# Editing a minibinder against a DUF1795 protein

Our target is a DUF1795 domain-containing protein from Archaea.

Target sequence: MAPSYSVYDNGEIKFEYPVKFEVKENNTKYADGDVLLLRAEIPEDDYYSENIEVFKWHNRSLDERLQEFSDNPFLTPLWRGEIQGRPAALDLLVSIGGCPVYHLNIQGQNDVYEITYTITTSNYPTRKITLGNETFEIPENFAHIIETLKFH

Starting binder sequence: GRIYTEEEKERLAKELAEALLAVFRKAAPSVEYSAEYEVYETHALITIYKAGIPQPQYPMIAKIEDLEAYIEMLR

Predicted complex (target, then binder):
Amino acid sequence: MAPSYSVYDNGEIKFEYPVKFEVKENNTKYADGDVLLLRAEIPEDDYYSENIEVFKWHNRSLDERLQEFSDNPFLTPLWRGEIQGRPAALDLLVSIGGCPVYHLNIQGQNDVYEITYTITTSNYPTRKITLGNETFEIPENFAHIIETLKFH
Amino acid sequence: GRIYTEEEKERLAKELAEALLAVFRKAAPSVEYSAEYEVYETHALITIYKAGIPQPQYPMIAKIEDLEAYIEMLR
């Protein structure tokens, strides 16, 4: 059976994610207009095996957003380019032996949308995705989110 | 595998947080960093924050059984 997907759509951004993800937060507002649009997880024990967080960072450009992490010694820039005509950046954040966290930041009109994807297990499906002219092997569920991502 | 008491998990998570914080401070001495930790049954979450930025700079997620090794690797 093909996996079933849930649809996130807030009228600005839309994407699909697997139905096995349990939504933990939706539209949680932070100070200064920032919003956690979605936090969803595949539960495992008292934690998770995979985690999605989608943020809307208010009143920022992509360059400003990336500067906030420019000093991080564990950040590996993977790709810079455009997604649907919007400047975008993919980064991998992995400590010594720690769990990988992928960060995709995409320029909006007056804000930045960010998708973070965390894997805490050693066995997870991966597949290839193409961004611009480059190919990456990333977690399968993250690839699906990126490939179905649409801006209204 | 080894059984950890809650006190041991807390101590190790705190030690790892301090070791990671030292790495960040060494990499960018002019930046004001802080660290927090949270302990779960099988994992610890270590979070590094940069002053004035609400999103964590680094969420390290590590298995409890690996904490001692990670602390040694960062020293």

Every structure and outcome here is a computed prediction, unchecked by experiment.

## Round 1: p.Leu45Asp/p.Lys50Arg/p.Ile61Ser

The combination p.Leu45Asp/p.Lys50Arg/p.Ile61Ser is predicted to be neutral for binding. Binder Asp45 sits against target Tyr47, which leucine only grazes. Position 50 trades a salt bridge with target Asp71 for a hydrogen bond to the Glu68 backbone. The smaller Ser61 keeps target Tyr47 but loses Cys99 and Thr120. Gains and losses may cancel, and the starting design remains our running best.

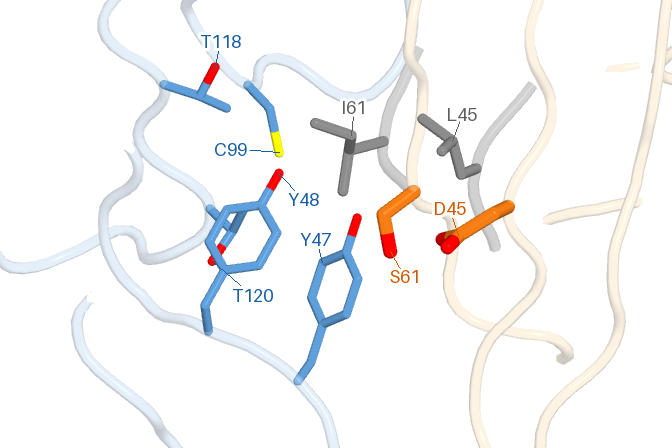
Here are p.Ile61Ser and p.Leu45Asp, old side chains gray and new ones orange, with target Tyr47, Cys99 and Thr120 in blue. Here and below, any dashes link polar atoms that lie close in one sampled model; some don't hold up in repeat predictions, and the text doesn't count them.

## Round 2: p.Pro59Phe

The edit p.Pro59Phe is expected to make the binder neither tighter nor looser than the running best. In the binder's third strand, proline skims target Leu93 and Val101, while phenylalanine rests on Val101 and Thr118. But binder Ile61 loses target Cys99, perhaps offsetting that packing. We leave the edit aside.

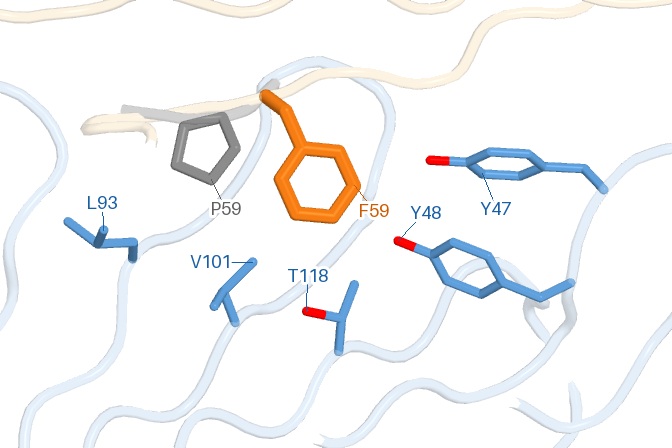
We see p.Pro59Phe with target Leu93, Val101 and Thr118.

## Round 3: p.Ile53Asn

The predicted effect of p.Ile53Asn, judged against the running best, is neutral. The binder's loop isoleucine leans on target Glu68, whereas asparagine just brushes Trp57 and Arg65. That packing seems dispensable, and the running best stands.

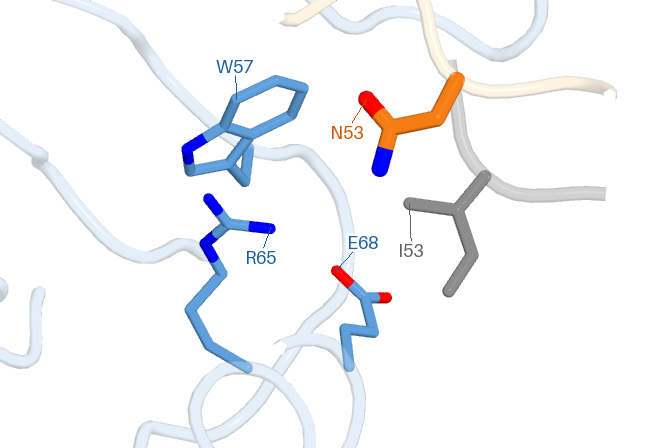
This is p.Ile53Asn beside target Trp57, Arg65 and Glu68.

## Round 4: p.Met60Thr

So here's the deal with p.Met60Thr: it is predicted to bind about the same. In the third strand, methionine lightly touches target Ser95, Ile96 and Gly98, while threonine settles against Ser95. That closer contact apparently adds little, so we don't adopt it.

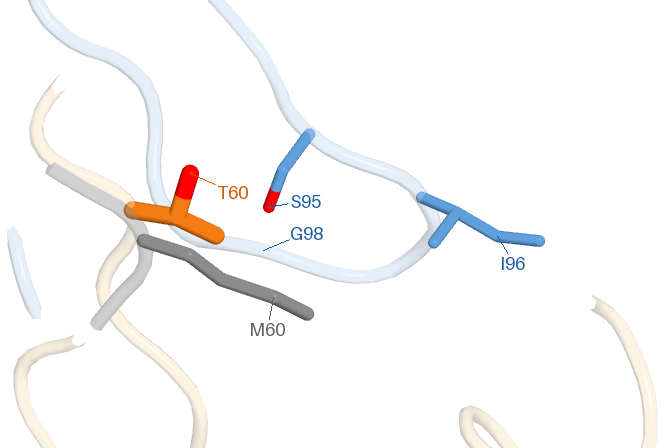
Target Ser95, Ile96 and Gly98 appear with p.Met60Thr.

## Round 5: p.Gln55Leu

The predicted interface for p.Gln55Leu is far worse than that of the running best. From a binder loop, Gln55 lies against target Trp57 and Phe69 and hydrogen-bonds to Arg65 and Glu114. Leucine has no amide to make those bonds, which plausibly explains the drop. The variant cannot be placed reliably, so its contacts are unknown, and we discard it.

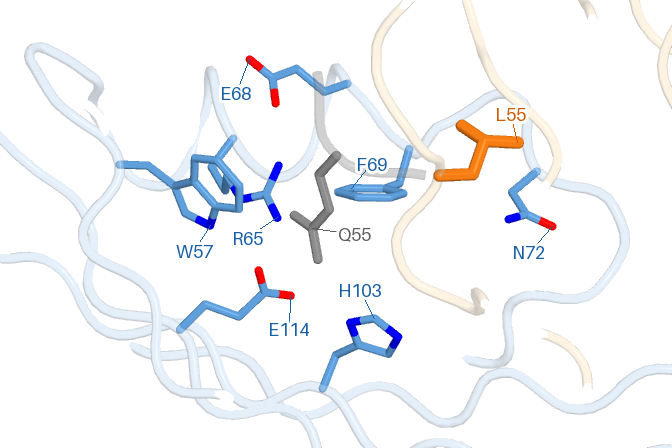
Here p.Gln55Leu is laid onto the earlier design's pose, near target Trp57, Arg65 and Glu114.

## Round 6: p.Phe24Leu/p.Ala27Glu

With p.Phe24Leu/p.Ala27Glu in place, the binder is predicted to underperform the running best. Both edits sit in its first helix. Leu24 keeps target Pro73 and Phe74 but loses Asn72, and Glu27 meets Pro73 as alanine does. The binder's Gln57 backbone also loses its hydrogen bond to target Asn72. Either the missing ring or the new charge could be responsible, and we keep neither edit.

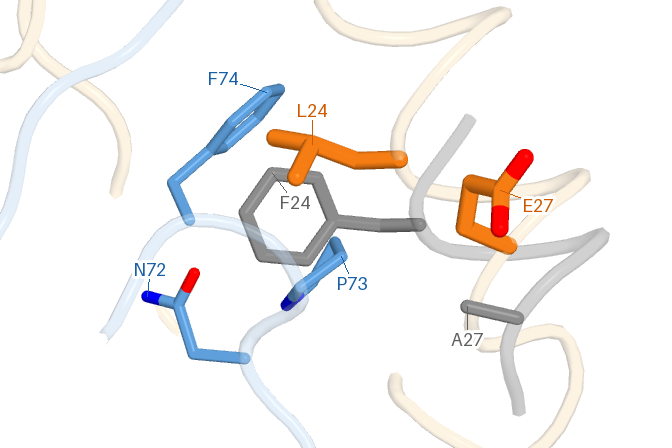
We see p.Phe24Leu/p.Ala27Glu with target Asn72, Pro73 and Phe74.

## Round 7: p.Val31Ile/p.Glu41Asp/p.Gln57Gly

The combination p.Val31Ile/p.Glu41Asp/p.Gln57Gly is predicted to be strongly unfavorable for binding. In the running best, loop residues Val31 and Glu41 lie by target Asp71 and Asp46 respectively, while strand residue Gln57 engages target Glu68, Phe69 and Asn72. The variant has no trustworthy placement. Glycine might loosen the strand, but we cannot separate the edits, and all are dropped.

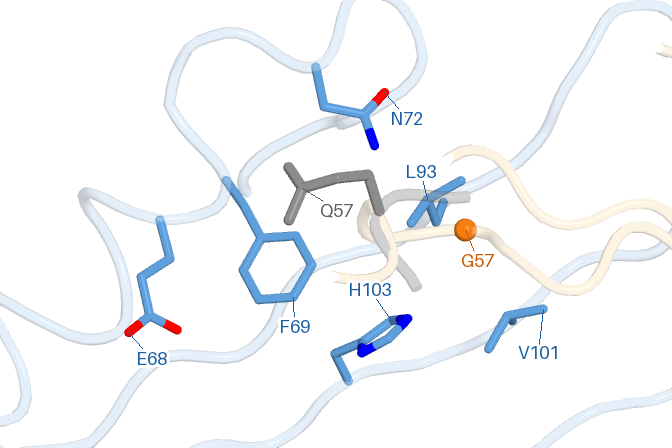
Here p.Gln57Gly is overlaid on the earlier design's pose, with target Glu68, Phe69 and Asn72.

## Round 8: p.Tyr70Thr

The edit p.Tyr70Thr leaves modelled binding neither tighter nor looser. From the binder's second helix, Tyr70 rests on target Gly97 and hydrogen-bonds to its backbone. Threonine hardly reaches Ile96 and Gly97, so the ring and its bond seem optional here. The running best keeps tyrosine.

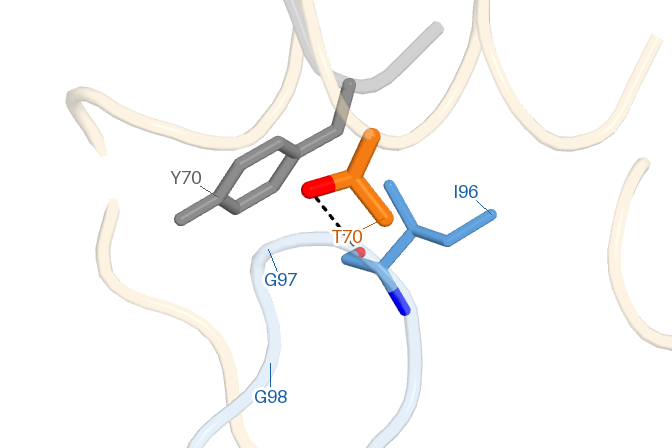
This is p.Tyr70Thr near target Ile96, Gly97 and Gly98.

## Round 9: p.Gln55Val

The effect of p.Gln55Val on predicted binding is a large reduction. Like leucine, valine gives no dependable bound arrangement and cannot replace glutamine's hydrogen bonds to target Arg65 and Glu114. We infer that this site needs polar chemistry as well as packing, and glutamine stays.

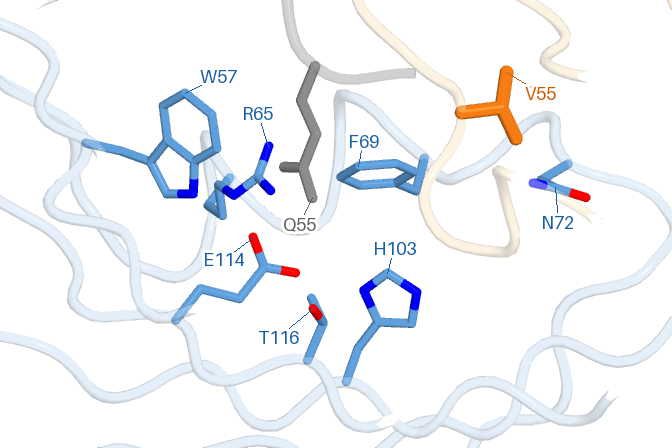
We see p.Gln55Val superimposed on the earlier design's pose, with target Arg65, Glu114 and Thr116.

## Round 10: p.Lys50Arg/p.Pro59Phe/p.Met60Gly

So here's the deal with p.Lys50Arg/p.Pro59Phe/p.Met60Gly: it is predicted to bind far better. Binder Arg50 again exchanges the salt bridge with target Asp71 for a bond to the Glu68 backbone. Where proline makes only glancing contact, Phe59 now nestles among target Tyr47, Tyr48, Cys99 and Thr118, a partly aromatic patch suited to a ring. Binder Gly60 keeps only a light touch on target Ser95.

Phenylalanine alone is neutral, so perhaps glycine lets the strand seat the ring differently, though no variant isolates that effect. We carry all three edits into the new running best.

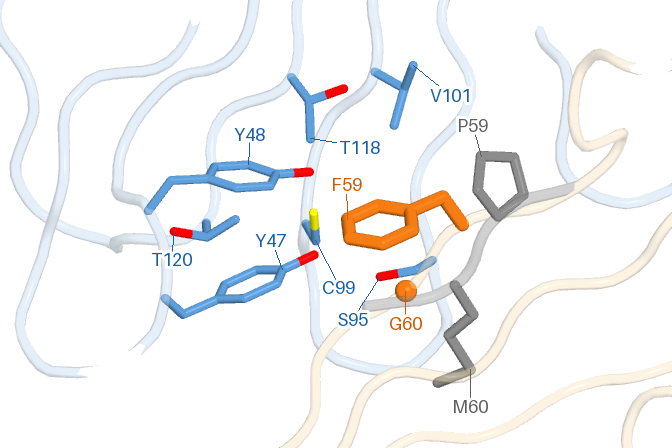
Here are p.Pro59Phe and p.Met60Gly with target Tyr47, Tyr48, Ser95, Cys99 and Thr118.

## Round 11: p.Thr42Lys/p.Gln57Asp

The predicted interface for p.Thr42Lys/p.Gln57Asp is better than that of the running best. Binder loop position 42 has no lasting target contact before or after. Asp57 gives up target Phe69 but keeps its backbone bond to Asn72, and binder Ile53 moves from target Glu68 to Trp57. These contacts don't clearly explain the gain. Both edits go forward.

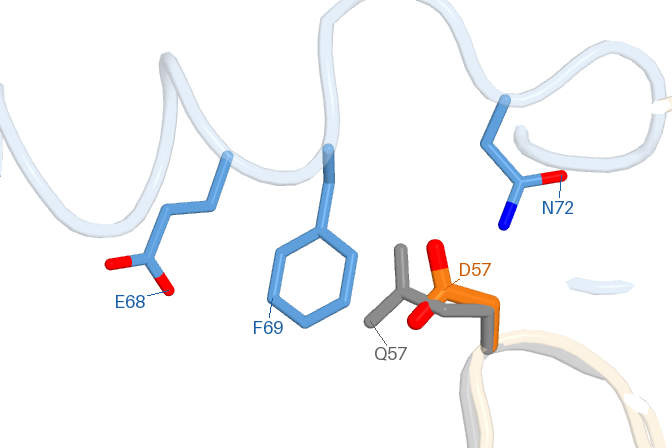
Target Glu68, Phe69 and Asn72 appear with p.Gln57Asp.

## Round 12: p.Tyr40Phe/p.Pro54Glu/p.Tyr58Phe

With p.Tyr40Phe/p.Pro54Glu/p.Tyr58Phe in place, the binder is predicted to fall far short of the running best. In its loops, Phe40 keeps target Asp46 and adds Tyr47, while Glu54 keeps target Tyr30 but loses Trp57. In the third strand, Phe58 still meets target Phe74 and Ser95 but loses the hydrogen bond to the Ile96 backbone. That missing bond, or a charge beside aromatic rings, may be costly. We drop the set.

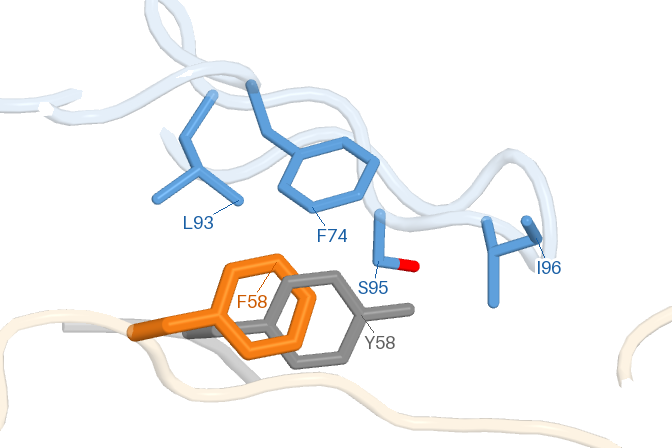
This is p.Tyr58Phe among target Phe74, Leu93, Ser95 and Ile96.

## Round 13: p.Tyr40Arg/p.Pro54Ile/p.Tyr58Ser

The combination p.Tyr40Arg/p.Pro54Ile/p.Tyr58Ser is computed to be unfavorable for binding. Binder Arg40 adds a bond to the target's Asp46 backbone, and Ile54 preserves proline's contacts with target Tyr30 and Trp57. Ser58 loses target Phe74 and the Ile96 bond, and the whole binder shifts. Removing that ring is a plausible cause, though not an isolated one. Nothing is kept.

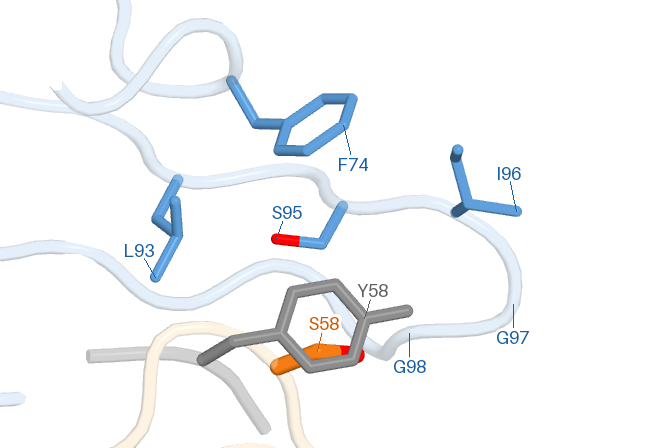
We see p.Tyr58Ser with target Phe74, Ser95 and Ile96.

## Round 14: p.Ala27Tyr/p.Tyr58Leu/p.Phe59Met

Together, p.Ala27Tyr/p.Tyr58Leu/p.Phe59Met are expected to make a much looser binder. Tyr27 adds contact with target Asp71, but Leu58 cannot make tyrosine's bond to target Ile96, and Met59 leaves target Tyr48, Cys99 and Thr118. The binder again moves, suggesting that the neighboring aromatic residues help anchor it. The running best stands.

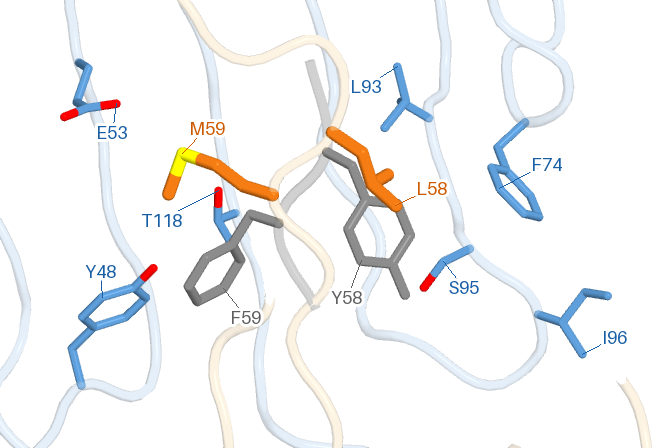
Here are p.Tyr58Leu and p.Phe59Met with target Tyr48, Phe74, Ile96 and Thr118.

## Round 15: p.Phe24His/p.Ala28Tyr/p.Gly60Tyr

The predicted effect of p.Phe24His/p.Ala28Tyr/p.Gly60Tyr on binding is a steep reduction. In the running best, Phe24 covers target Asn72, Pro73 and Phe74, Ala28 meets target Asp71, and Gly60 skims target Ser95. A more polar ring or the added bulk could disturb this fit, but without a credible placement we can only speculate. We reject the set.

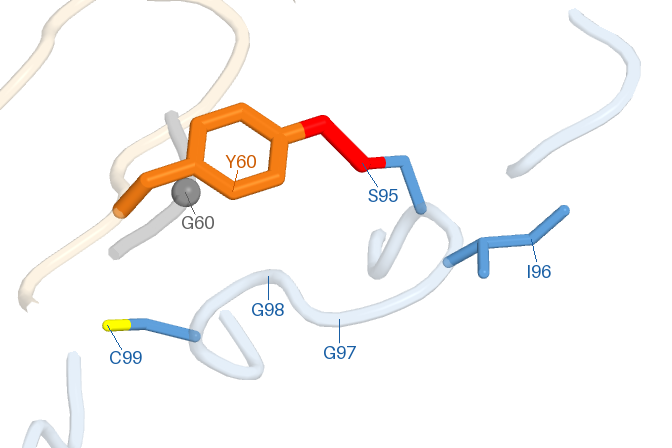
Here p.Gly60Tyr is laid onto the earlier design's pose, beside target Ser95 through Cys99.

## Round 16: p.Arg50Tyr/p.Phe59Trp/p.Tyr70Phe

So here's the deal with p.Arg50Tyr/p.Phe59Trp/p.Tyr70Phe: predicted binding is far worse. Binder Tyr50 loses the bond to target Glu68, and Trp59 trades target Tyr48, Cys99 and Thr118 for Val101. Phe70 retains target Ile96 and Gly97. The binder repositions, perhaps because arginine is gone or tryptophan is too large, and we keep none of this.

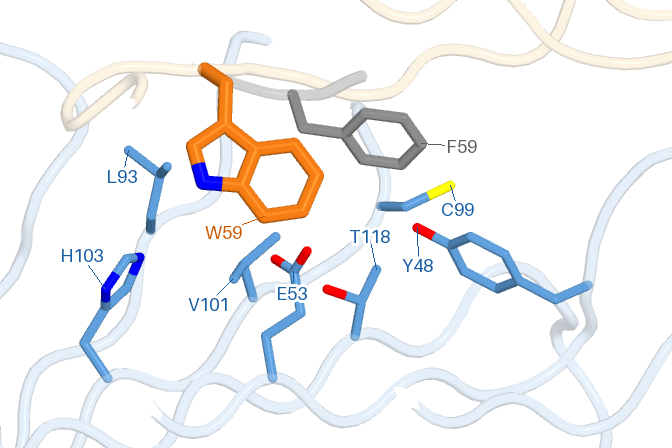
This is p.Phe59Trp with target Tyr48, Cys99, Val101 and Thr118.

## Round 17: p.Tyr40His/p.Tyr70Glu

The modelled interface for p.Tyr40His/p.Tyr70Glu is far worse than that of the running best. Binder His40 gains a hydrogen bond to target Asp46, but Glu70 loses target Gly97, and binder Met73 leaves target Ile96. Since threonine is tolerated at position 70 in the starting design, charge beside a nonpolar patch seems a likelier problem than losing the ring. Histidine may also contribute, and both edits are dropped.

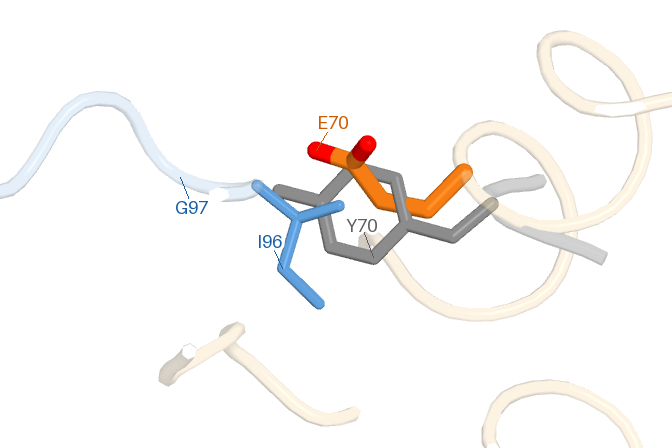
Target Ile96 and Gly97 appear with p.Tyr70Glu.

## Round 18: p.Thr47Tyr

With p.Thr47Tyr in place, the binder is predicted to outbind the running best. This is the binder's own position 47, in its second strand, and neither residue touches the target consistently. Elsewhere, binder Phe59 loses target Tyr48, so the contacts don't explain the improvement. An effect on the binder's fold is possible. We keep the edit.

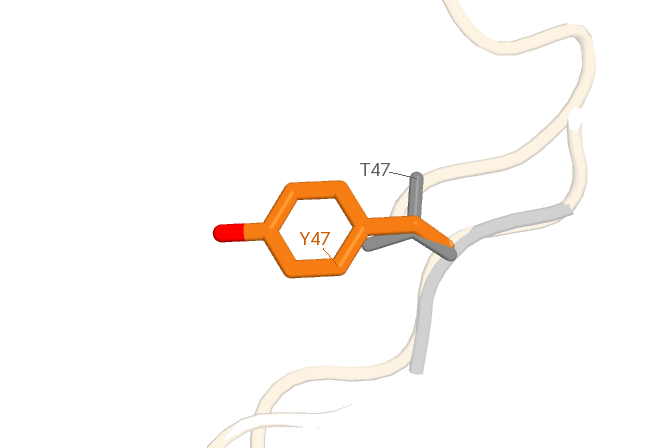
We see p.Thr47Tyr, with no target residue close enough to draw.

## Round 19: p.Leu20Phe/p.Arg50Phe

The pair p.Leu20Phe/p.Arg50Phe is predicted to be highly unfavorable for binding. In the running best, Leu20 reaches target Phe74 from the first helix, and Arg50 bonds to the target's Glu68 backbone. Phenylalanine might crowd the first site and cannot donate that bond at the second, but the variant's placement is too uncertain to tell which matters. We discard both.

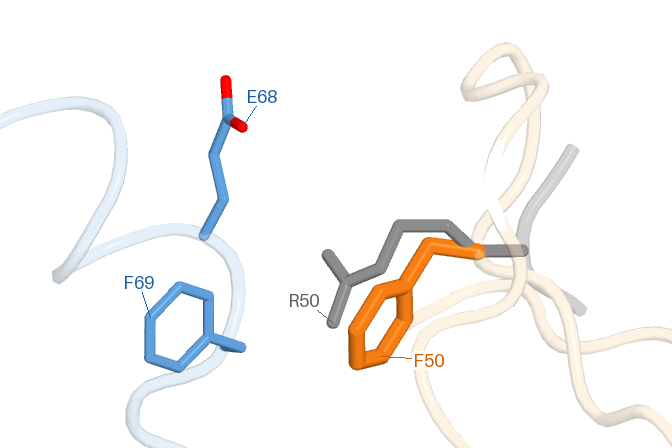
Here p.Arg50Phe is overlaid on the earlier design's pose, near target Glu68 and Phe69.

## What this target wants from a binder

Our overall best comes from round 18 and carries p.Thr42Lys/p.Thr47Tyr/p.Lys50Arg/p.Gln57Asp/p.Pro59Phe/p.Met60Gly. It is predicted to bind far better than the start, with a confidently modelled interface.

Final binder sequence: GRIYTEEEKERLAKELAEALLAVFRKAAPSVEYSAEYEVYEKHALIYIYRAGIPQPDYFGIAKIEDLEAYIEMLR

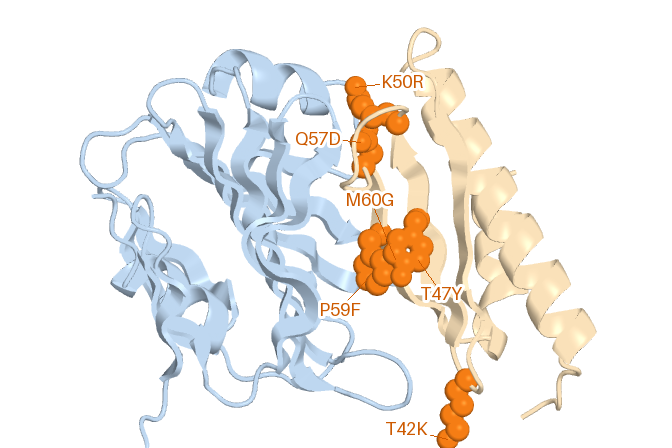
The whole final complex shows the target in pale blue, the binder in pale orange and side chains that differ from the start as orange spheres.

The predictions most clearly favor glutamine at binder position 55, which in the final design lies against target Phe55 and Trp57 and hydrogen-bonds to Arg65, Glu114 and Thr116. On evidence from combined edits, they also favor Tyr58, for target Phe74 and the Ile96 backbone, and Phe59, for target Cys99, Val101, Thr118 and Thr120. That phenylalanine pays off in company with tiny Gly60 and with Arg50, a donor to the target's Glu68 backbone.

Around this core, the favored design puts nonpolar Leu20, Phe24 and Ala27 over target Pro73 and Phe74, and uncharged residues at 54 and 70 against target Trp57 and Ile96 respectively. Binder Lys42 with Asp57, and binder Tyr47, help for reasons the contacts leave open.

The predictions argue against aliphatic replacements for Gln55. More tentatively, because the edits come in groups, they disfavor aromatics at 50, glutamate at 54 or 70, glycine at 57, a bulky ring at 60, and replacing Phe24, Tyr58 or Phe59.